Target, tetratricopeptide repeat protein from Diversispora epigaea: MKLTGEKNIVSLLKKSFAKVYPKDSQTESPKKSPLRHLKITNLKSTMKKILEQKSNRAINDLNSAILLKPERPAAWYLRGAIKGLENDAINDLSKAIRIDPINCFALKSRAYCYYQLNSLEETLCDLNMVIILGCSDENTYINKANILRELKEKIIQ

Starting minibinder: MNDPPPYSPEGLMERAEEALDINEDEILDFLDEVEEKYDEEQIEQAYYKISAGLVYFAIAVAEKPHVPDSEAIEFMRDVLEEVKKELEAQ

Predicted starting complex, target first:
Amino acid sequence: MKLTGEKNIVSLLKKSFAKVYPKDSQTESPKKSPLRHLKITNLKSTMKKILEQKSNRAINDLNSAILLKPERPAAWYLRGAIKGLENDAINDLSKAIRIDPINCFALKSRAYCYYQLNSLEETLCDLNMVIILGCSDENTYINKANILRELKEKIIQ
Amino acid sequence: MNDPPPYSPEGLMERAEEALDINEDEILDFLDEVEEKYDEEQIEQAYYKISAGLVYFAIAVAEKPHVPDSEAIEFMRDVLEEVKKELEAQ
């Protein structure tokens, strides 16, 4: 259900708002703050809440998709990516990669998760595969160089 | 690593904050006007709808390597206009 550009903005906003007003969740007081930086903080806090709510709904839908068609890699890698920095995310991403070893999205996502867990060799392995598959970008090479330096420093020390 | 996955919460939040930074003055000027004109419930609605617009923009551009500032500006201009219309219809 991806947006295809600006022509879908009104439809997206209507979908967002049709579900959105449980009165109890909208009792925040920062909206009356006189300071502009507090308004930015309120917006960022609200963005984070919206992302959390959407992630929880997506995970529930993906749970159902996995039960129906566990051999399809798409639901595994999306659930893993949405889970983020947890060990459960790596399990989902690893399943997706076992089914579809050339999935650049899943490899990039697992590399990020491995790095946050300080699993530098696993991170490097996934980044190297991204490069081999031709879906690398400038950050892929920057991240690889930094990881190689970190590994060298660990060996020396 | 400073490259969160595009659809991760961290990646989406980064994109949404970038769009907020690009549109900061326009959004804050709009909210200043809303806070002068409308009641607390309508003010809360405006904050929520603007935040939702930023999040949906981030989702829409999540896989794009480069997004021109003009795209974020045009999108959020439409968001602010829609919020204005909805508030005036109340």

All structures and outcomes here are computed predictions, and none comes from an assay.

## Variant 1: N2→H/S51→A

Binder N2, in the N-terminal loop, grazes target N139 and N143. S51, in the binder's helix 2, hydrogen-bonds to the backbone of target L43 and rests against T46 and M47.

Binding is predicted to be about the same, so the starting design remains the running best. H2 only brushes target N143. A51 keeps the packing but has no hydroxyl for the hydrogen bond, which therefore seems dispensable. Binder L31 also loses contact with target L43.

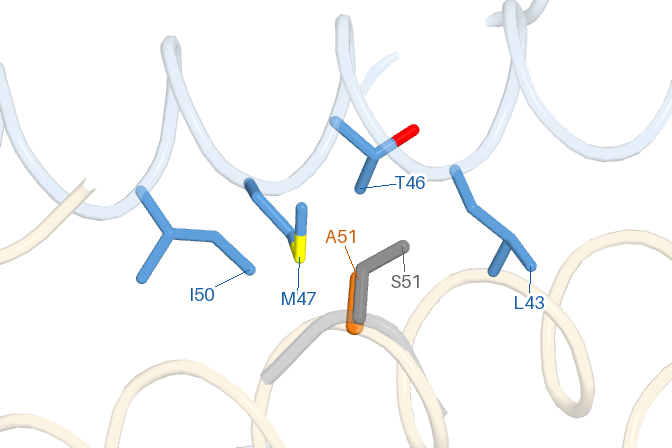
S51→A beside target L43, T46, M47 and I50, with the old side chain gray, the new one orange and target residues blue. Here and below, any dashes link polar atoms that lie close in one sampled model; some don't hold up in repeat predictions, and the text doesn't count them.

## Variant 2: M13→R/Q45→N

In the binder's helix 1, M13 lies against target K44, M47 and L51. Binder Q45, in helix 2, has no steady partner on the target.

The score hardly moves, and neither replacement is kept. R13 just reaches target L51, and N45 stays free. In the shifted pose, binder E10 gains a hydrogen bond to target Y112 while D25 loses its salt bridge to target R36. The gain may offset some of the losses.

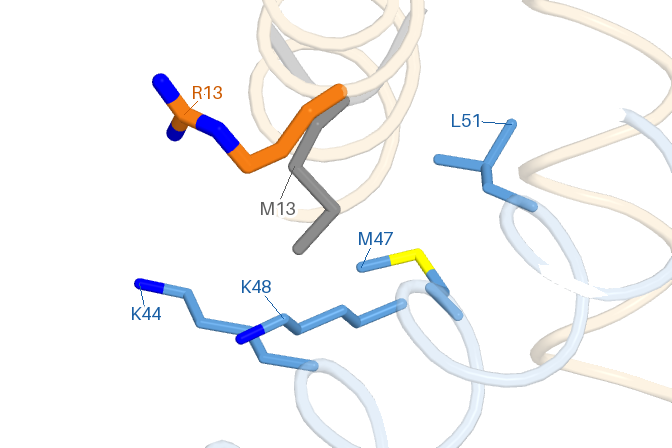
M13→R with target K44, M47, K48 and L51.

## Variant 3: L28→F/E44→Q

Binder L28, in helix 1, sits against target R36, K39 and I40. Binder E44, in helix 2, makes no lasting target contact.

The complex is predicted to be about as stable, and the running best stands. F28 extends to target L43, while Q44 finds no partner. The binder shifts, and its A16, E24 and L31 lose their packing, so the larger ring appears to trade contacts rather than add them.

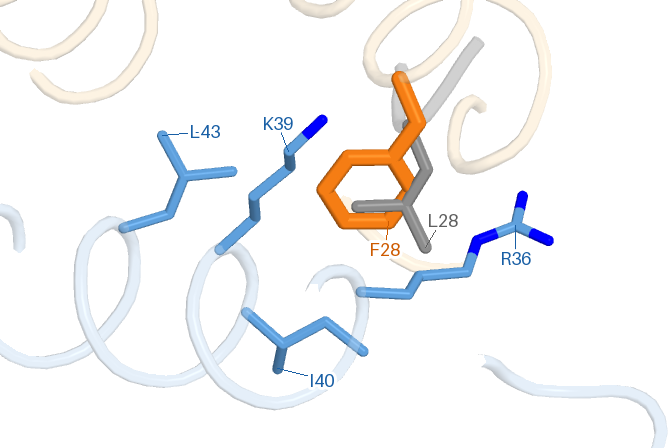
L28→F among target R36, K39, I40 and L43.

## Variant 4: E44→A/Q45→E

Neither of these neighbors in the binder's helix 2 holds on to the target.

The variant is level by the score and is set aside. A44 and E45 are also unengaged, so moving the negative charge along by one residue probably matters little. The pose shifts, opening the salt bridge from binder D25 to target R36.

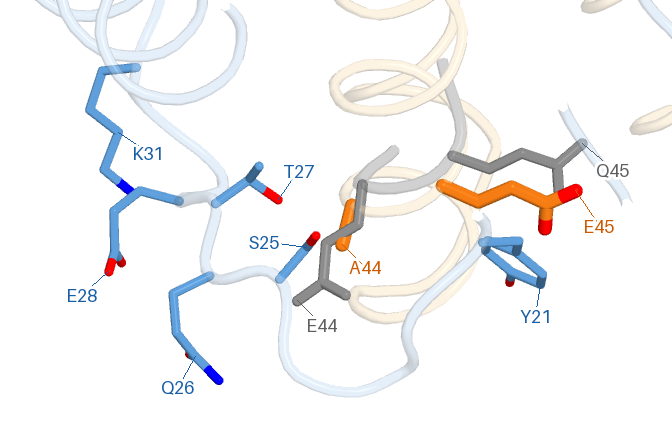
E44→A/Q45→E near target Y21, S25, Q26, T27, E28 and K31.

## Variant 5: E44→Y/V79→W

Binder E44 and V79, the latter in helix 3, both lack steady target contacts.

Predicted binding is essentially unchanged, and the variant is dropped. Neither aromatic ring settles on the target. As the pose adjusts, binder M13 reaches target K48, and binder D3 moves away from the like charge of target D137, without evident benefit.

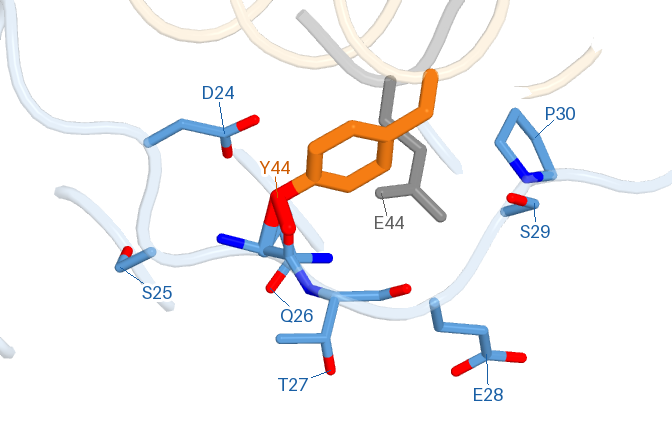
E44→Y beside the target stretch from D24 to P30.

## Variant 6: E17→N/E74→D

Binder E17, in helix 1, leans on target K44. Binder E74, in helix 3, has no regular contact.

This pair is predicted to bind about equally well and is not retained. The pose shifts, the shorter N17 only skims target K44 and M47, and D74 remains unpaired. The glutamate's packing is probably a minor contribution.

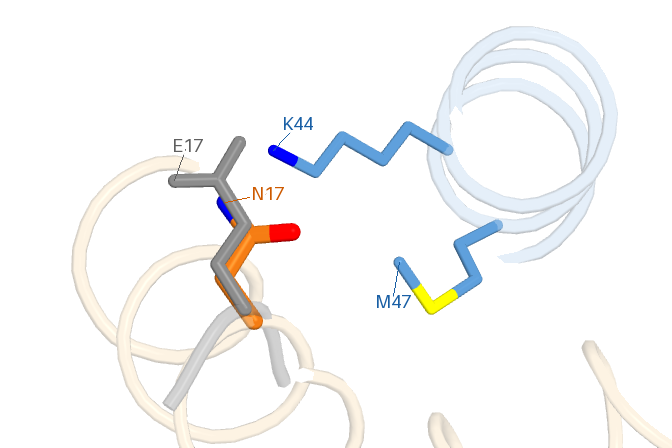
E17→N with target K44 and M47.

## Variant 7: D25→N/E40→K/F75→V

Binder D25, in helix 1, forms a salt bridge with target R36. Binder E40, in helix 2, is unengaged, and F75, in helix 3, grazes target I9.

The score is much the same, leaving the running best in place. Neutral N25 keeps only a faint contact with target R36, K40 has no partner, and V75 settles against target E6 and I9 in a shifted pose. The lost bridge may be cheap because binder D29 and D32 also pair with that arginine.

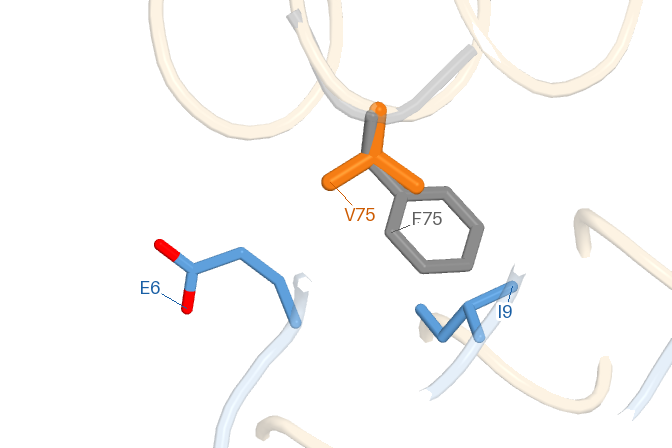
F75→V next to target E6 and I9.

## Variant 8: D21→E/E41→D/Y56→D

Binder D21 (helix 1) and E41 (helix 2) have no steady target contacts. Y56, in the binder's helix 2, makes only glancing contact with target L3.

Together the replacements are predicted to stabilize the complex, and this variant becomes the running best. The pose shifts and D56 forms a salt bridge with target K54, while E21 and D41 stay free. Exchanging a little-used ring for a carboxylate near a lysine is a plausible explanation, though Y56→D is not tested alone.

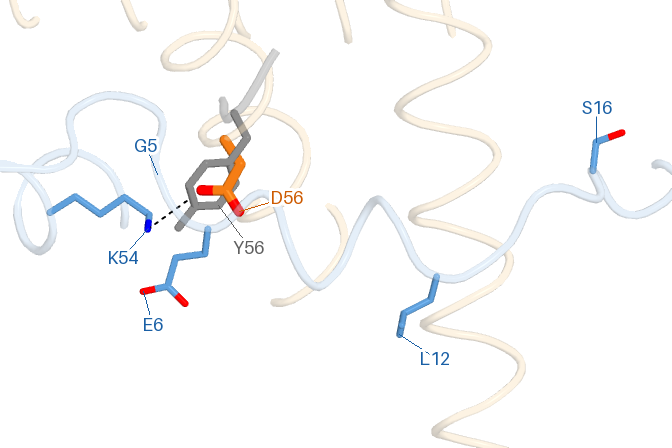
Y56→D with target G5, E6, L12, S16 and K54.

## Variant 9: M1→F/Y47→N/D78→V

At the binder's N-terminus, M1 nestles against target A111, Y112, Y115 and N143. Binder Y47, in helix 2, covers target K39, N42 and L43, while D78, in helix 3, has no steady contact in the running best.

No real change in binding is predicted, and the replacements are discarded. In the new pose, F1 additionally reaches target T123, L127 and I147, and binder N2 gains a backbone hydrogen bond to target N143. N47 retains only light contact with target N42 and L43, and V78 is free. Gains at the terminus may cancel the loss in helix 2.

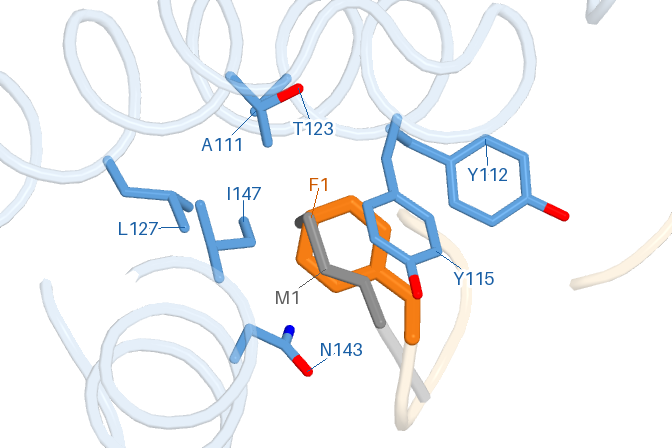
M1→F among target A111, Y112, Y115, T123, L127, N143 and I147.

## Variant 10: D25→E/I27→V/E82→I

In the binder's helix 1, D25 pairs with target R36 and I27 brushes target L43. Binder E82, in helix 3, is unengaged.

The variant ties with the running best by the score and is not adopted. Despite a shift in pose, E25 preserves the salt bridge, V27 the light touch, and the binder's new I82 stays free. Either acidic side chain seems able to reach the arginine.

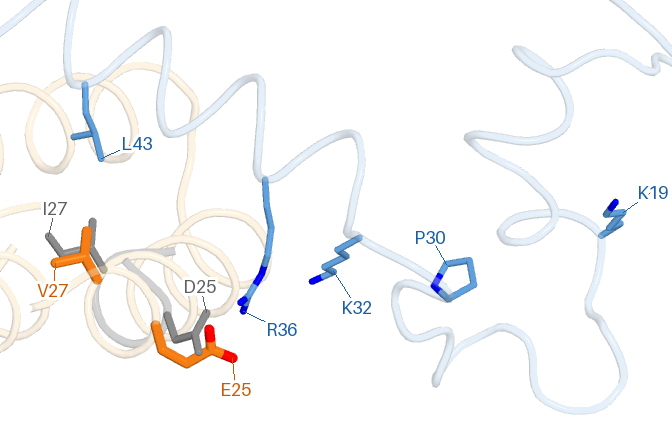
D25→E/I27→V with target K19, P30, K32, R36 and L43.

## Variant 11: E35→A/F75→I

Binder E35, in helix 1, makes a salt bridge to target K39. Binder F75 has no steady contact in the current pose.

Predicted stability is similar, so the running best is unchanged. The pose moves, and neither A35 nor I75 engages the target. This bridge looks expendable, perhaps because binder D32 also pairs with target K39.

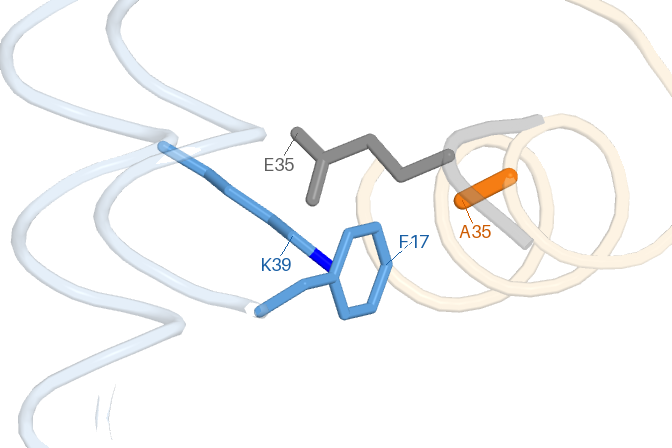
E35→A with target F17 and K39.

## Variant 12: R77→K/E82→Q

Both positions lie in the binder's helix 3, without lasting target contacts.

The score shows no clear difference, and the pair is not carried forward. The pose shifts, but K77 and Q82 remain off the target, as might be expected of mild replacements away from the interface.

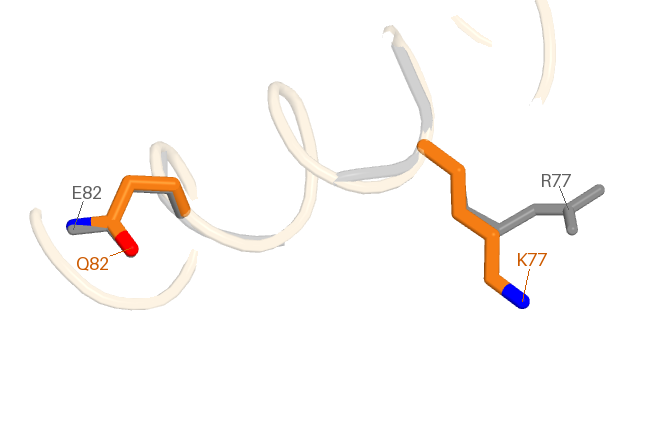
R77→K/E82→Q, with the old binder laid onto the new pose and no target residue close enough to draw.

## Variant 13: Y7→A/I59→Y/E81→R

Binder Y7, in the N-terminal loop, rests on target L78. Binder I59, in helix 2, lightly touches target K54, and E81, in helix 3, has no partner.

The combination is predicted to diminish binding and is rejected. A7 merely grazes target I82, and binder P6 lets go of target F105. Y59 packs against target L51 and K54, binder I43 meets target V10 in the shifted pose, and R81 stays free. Removing the ring at position 7 may loosen the loop's hold, although the other replacements could share responsibility.

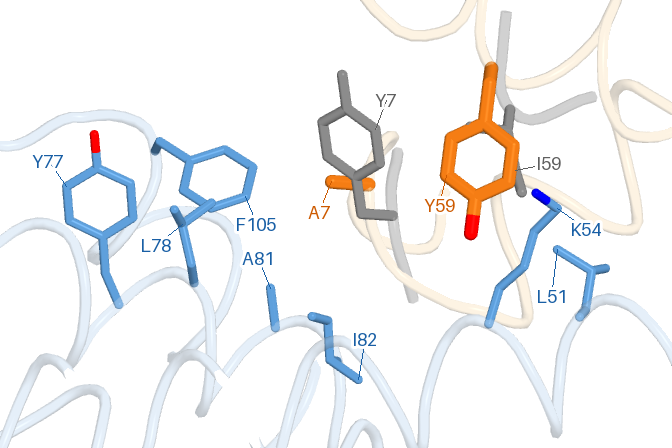
Y7→A/I59→Y with target L51, K54, Y77, L78, A81, I82 and F105.

## Variant 14: R15→K/F30→K

Binder R15 and F30 are in helix 1, and neither steadily contacts the target.

The variant is superior by the score and takes over as the running best. Neither lysine engages the target, but the pose shifts so that binder Y7 and I59 both pack against target F17. That added hydrophobic contact may account for the gain, though the contacts do not reveal how the replacements bring it about.

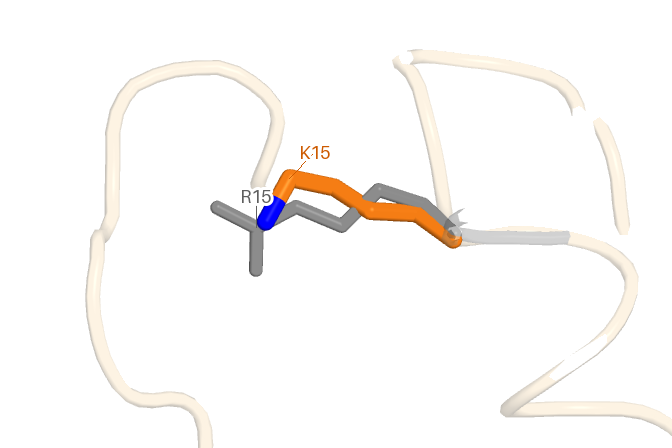
R15→K, with the old binder laid onto the new pose and no target residue near enough to show.

## Variant 15: E35→Y/V55→W

Binder E35 pairs with target K39. V55, in the binder's helix 2, fits against target M47, I50, L51 and K54.

These replacements are predicted to destabilize the complex greatly, and the running best stays. Y35 lies on target P34 and K39, and binder L31 also reaches K39. W55 contacts target F17, L51 and K54 but gives up M47 and I50. Binder Y7 loses target F17, P4 loses target Y112, and D25 loses its bridge to target R36.

Since removing the position 35 bridge is tolerated in variant 11, bulk is the likelier problem. Tryptophan may be too large for the valine's site and displace binder Y7, though an effect of Y35 cannot be excluded.

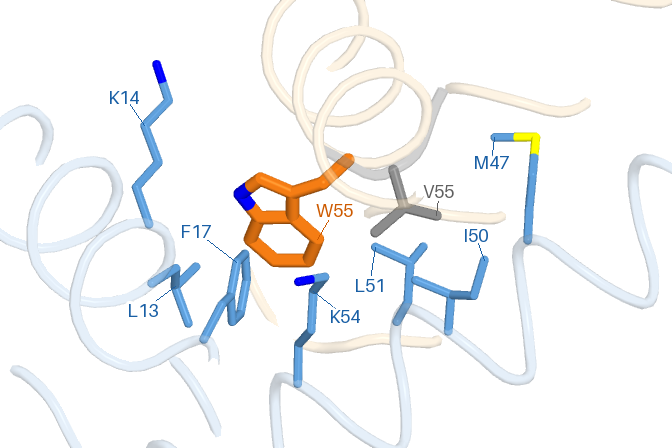
V55→W among target L13, K14, F17, M47, I50, L51 and K54.

## Variant 16: Y48→D/I50→A

In the binder's helix 2, Y48 lies against target K23 and I50, and the binder's own I50 packs against target L43.

The variant is predicted to bind worse and is not kept. D48 only skims target T46 and I50, and A50 scarcely reaches target L43. With the pose shifted, binder Y7 loses target L13 and F17, and Y47 loses target N42. A new hydrogen bond from binder D3 to target N139 apparently does not compensate. Both replacements remove nonpolar surface, a likely cause that cannot be assigned to either alone.

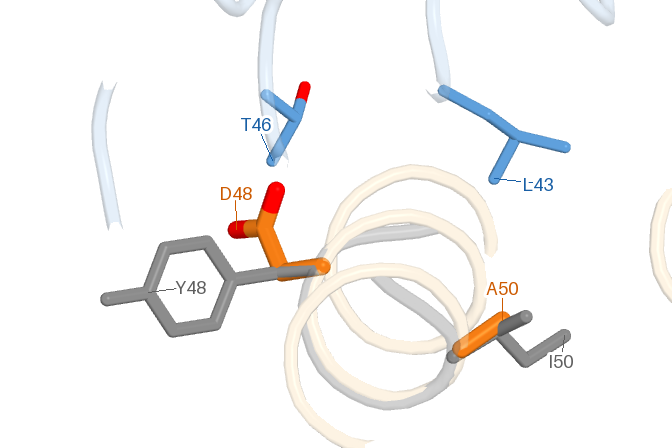
Y48→D/I50→A near target L43 and T46, with the old binder laid onto the new pose.

## The final design

The overall best is variant 14, which carries R15→K/D21→E/F30→K/E41→D/Y56→D. It is predicted to bind far better than the starting design, with a confidently modelled interface.

Final sequence: MNDPPPYSPEGLMEKAEEALEINEDEILDKLDEVEEKYDEDQIEQAYYKISAGLVDFAIAVAEKPHVPDSEAIEFMRDVLEEVKKELEAQ

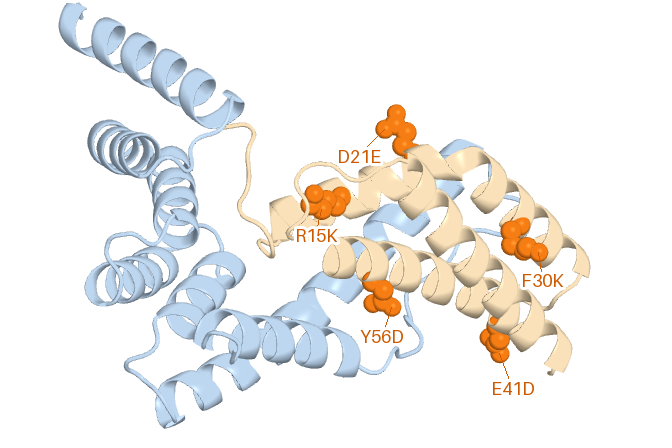
The whole final complex, with the target pale blue, the binder pale orange and side chains that differ from the start as orange spheres.

## What the target wants from a binder

The predictions favor close nonpolar packing along target I40, L43, M47, I50 and L51. Binder L12, M13, A16, L20, L28 and L31 supply it from helix 1, and Y48, I50, L54 and V55 from helix 2, although position 13 tolerates arginine. They favor keeping a compact side chain at 55, an aromatic at 48 and a substantial aliphatic at 50.

The binder's N-terminal loop provides another hold, with methionine or phenylalanine at position 1 against target Y112 and Y115, and prolines 4 to 6 over target Y112 and F105. The best design also places binder Y7 and I59 against target F17.

Acidic side chains suit the target's basic residues: binder D56 faces K54, while D25, D29, D32 and E35 face R36 and K39. The bridges from 25 and 35 each appear dispensable.

The predictions argue against adding bulky rings at binder 35 and 55 together, stripping down 48 and 50 together, or combining alanine at 7 with tyrosine at 59 and arginine at 81. Most replacements away from the interface make little predicted difference, but some may reseat the binder, so the whole pose deserves a check.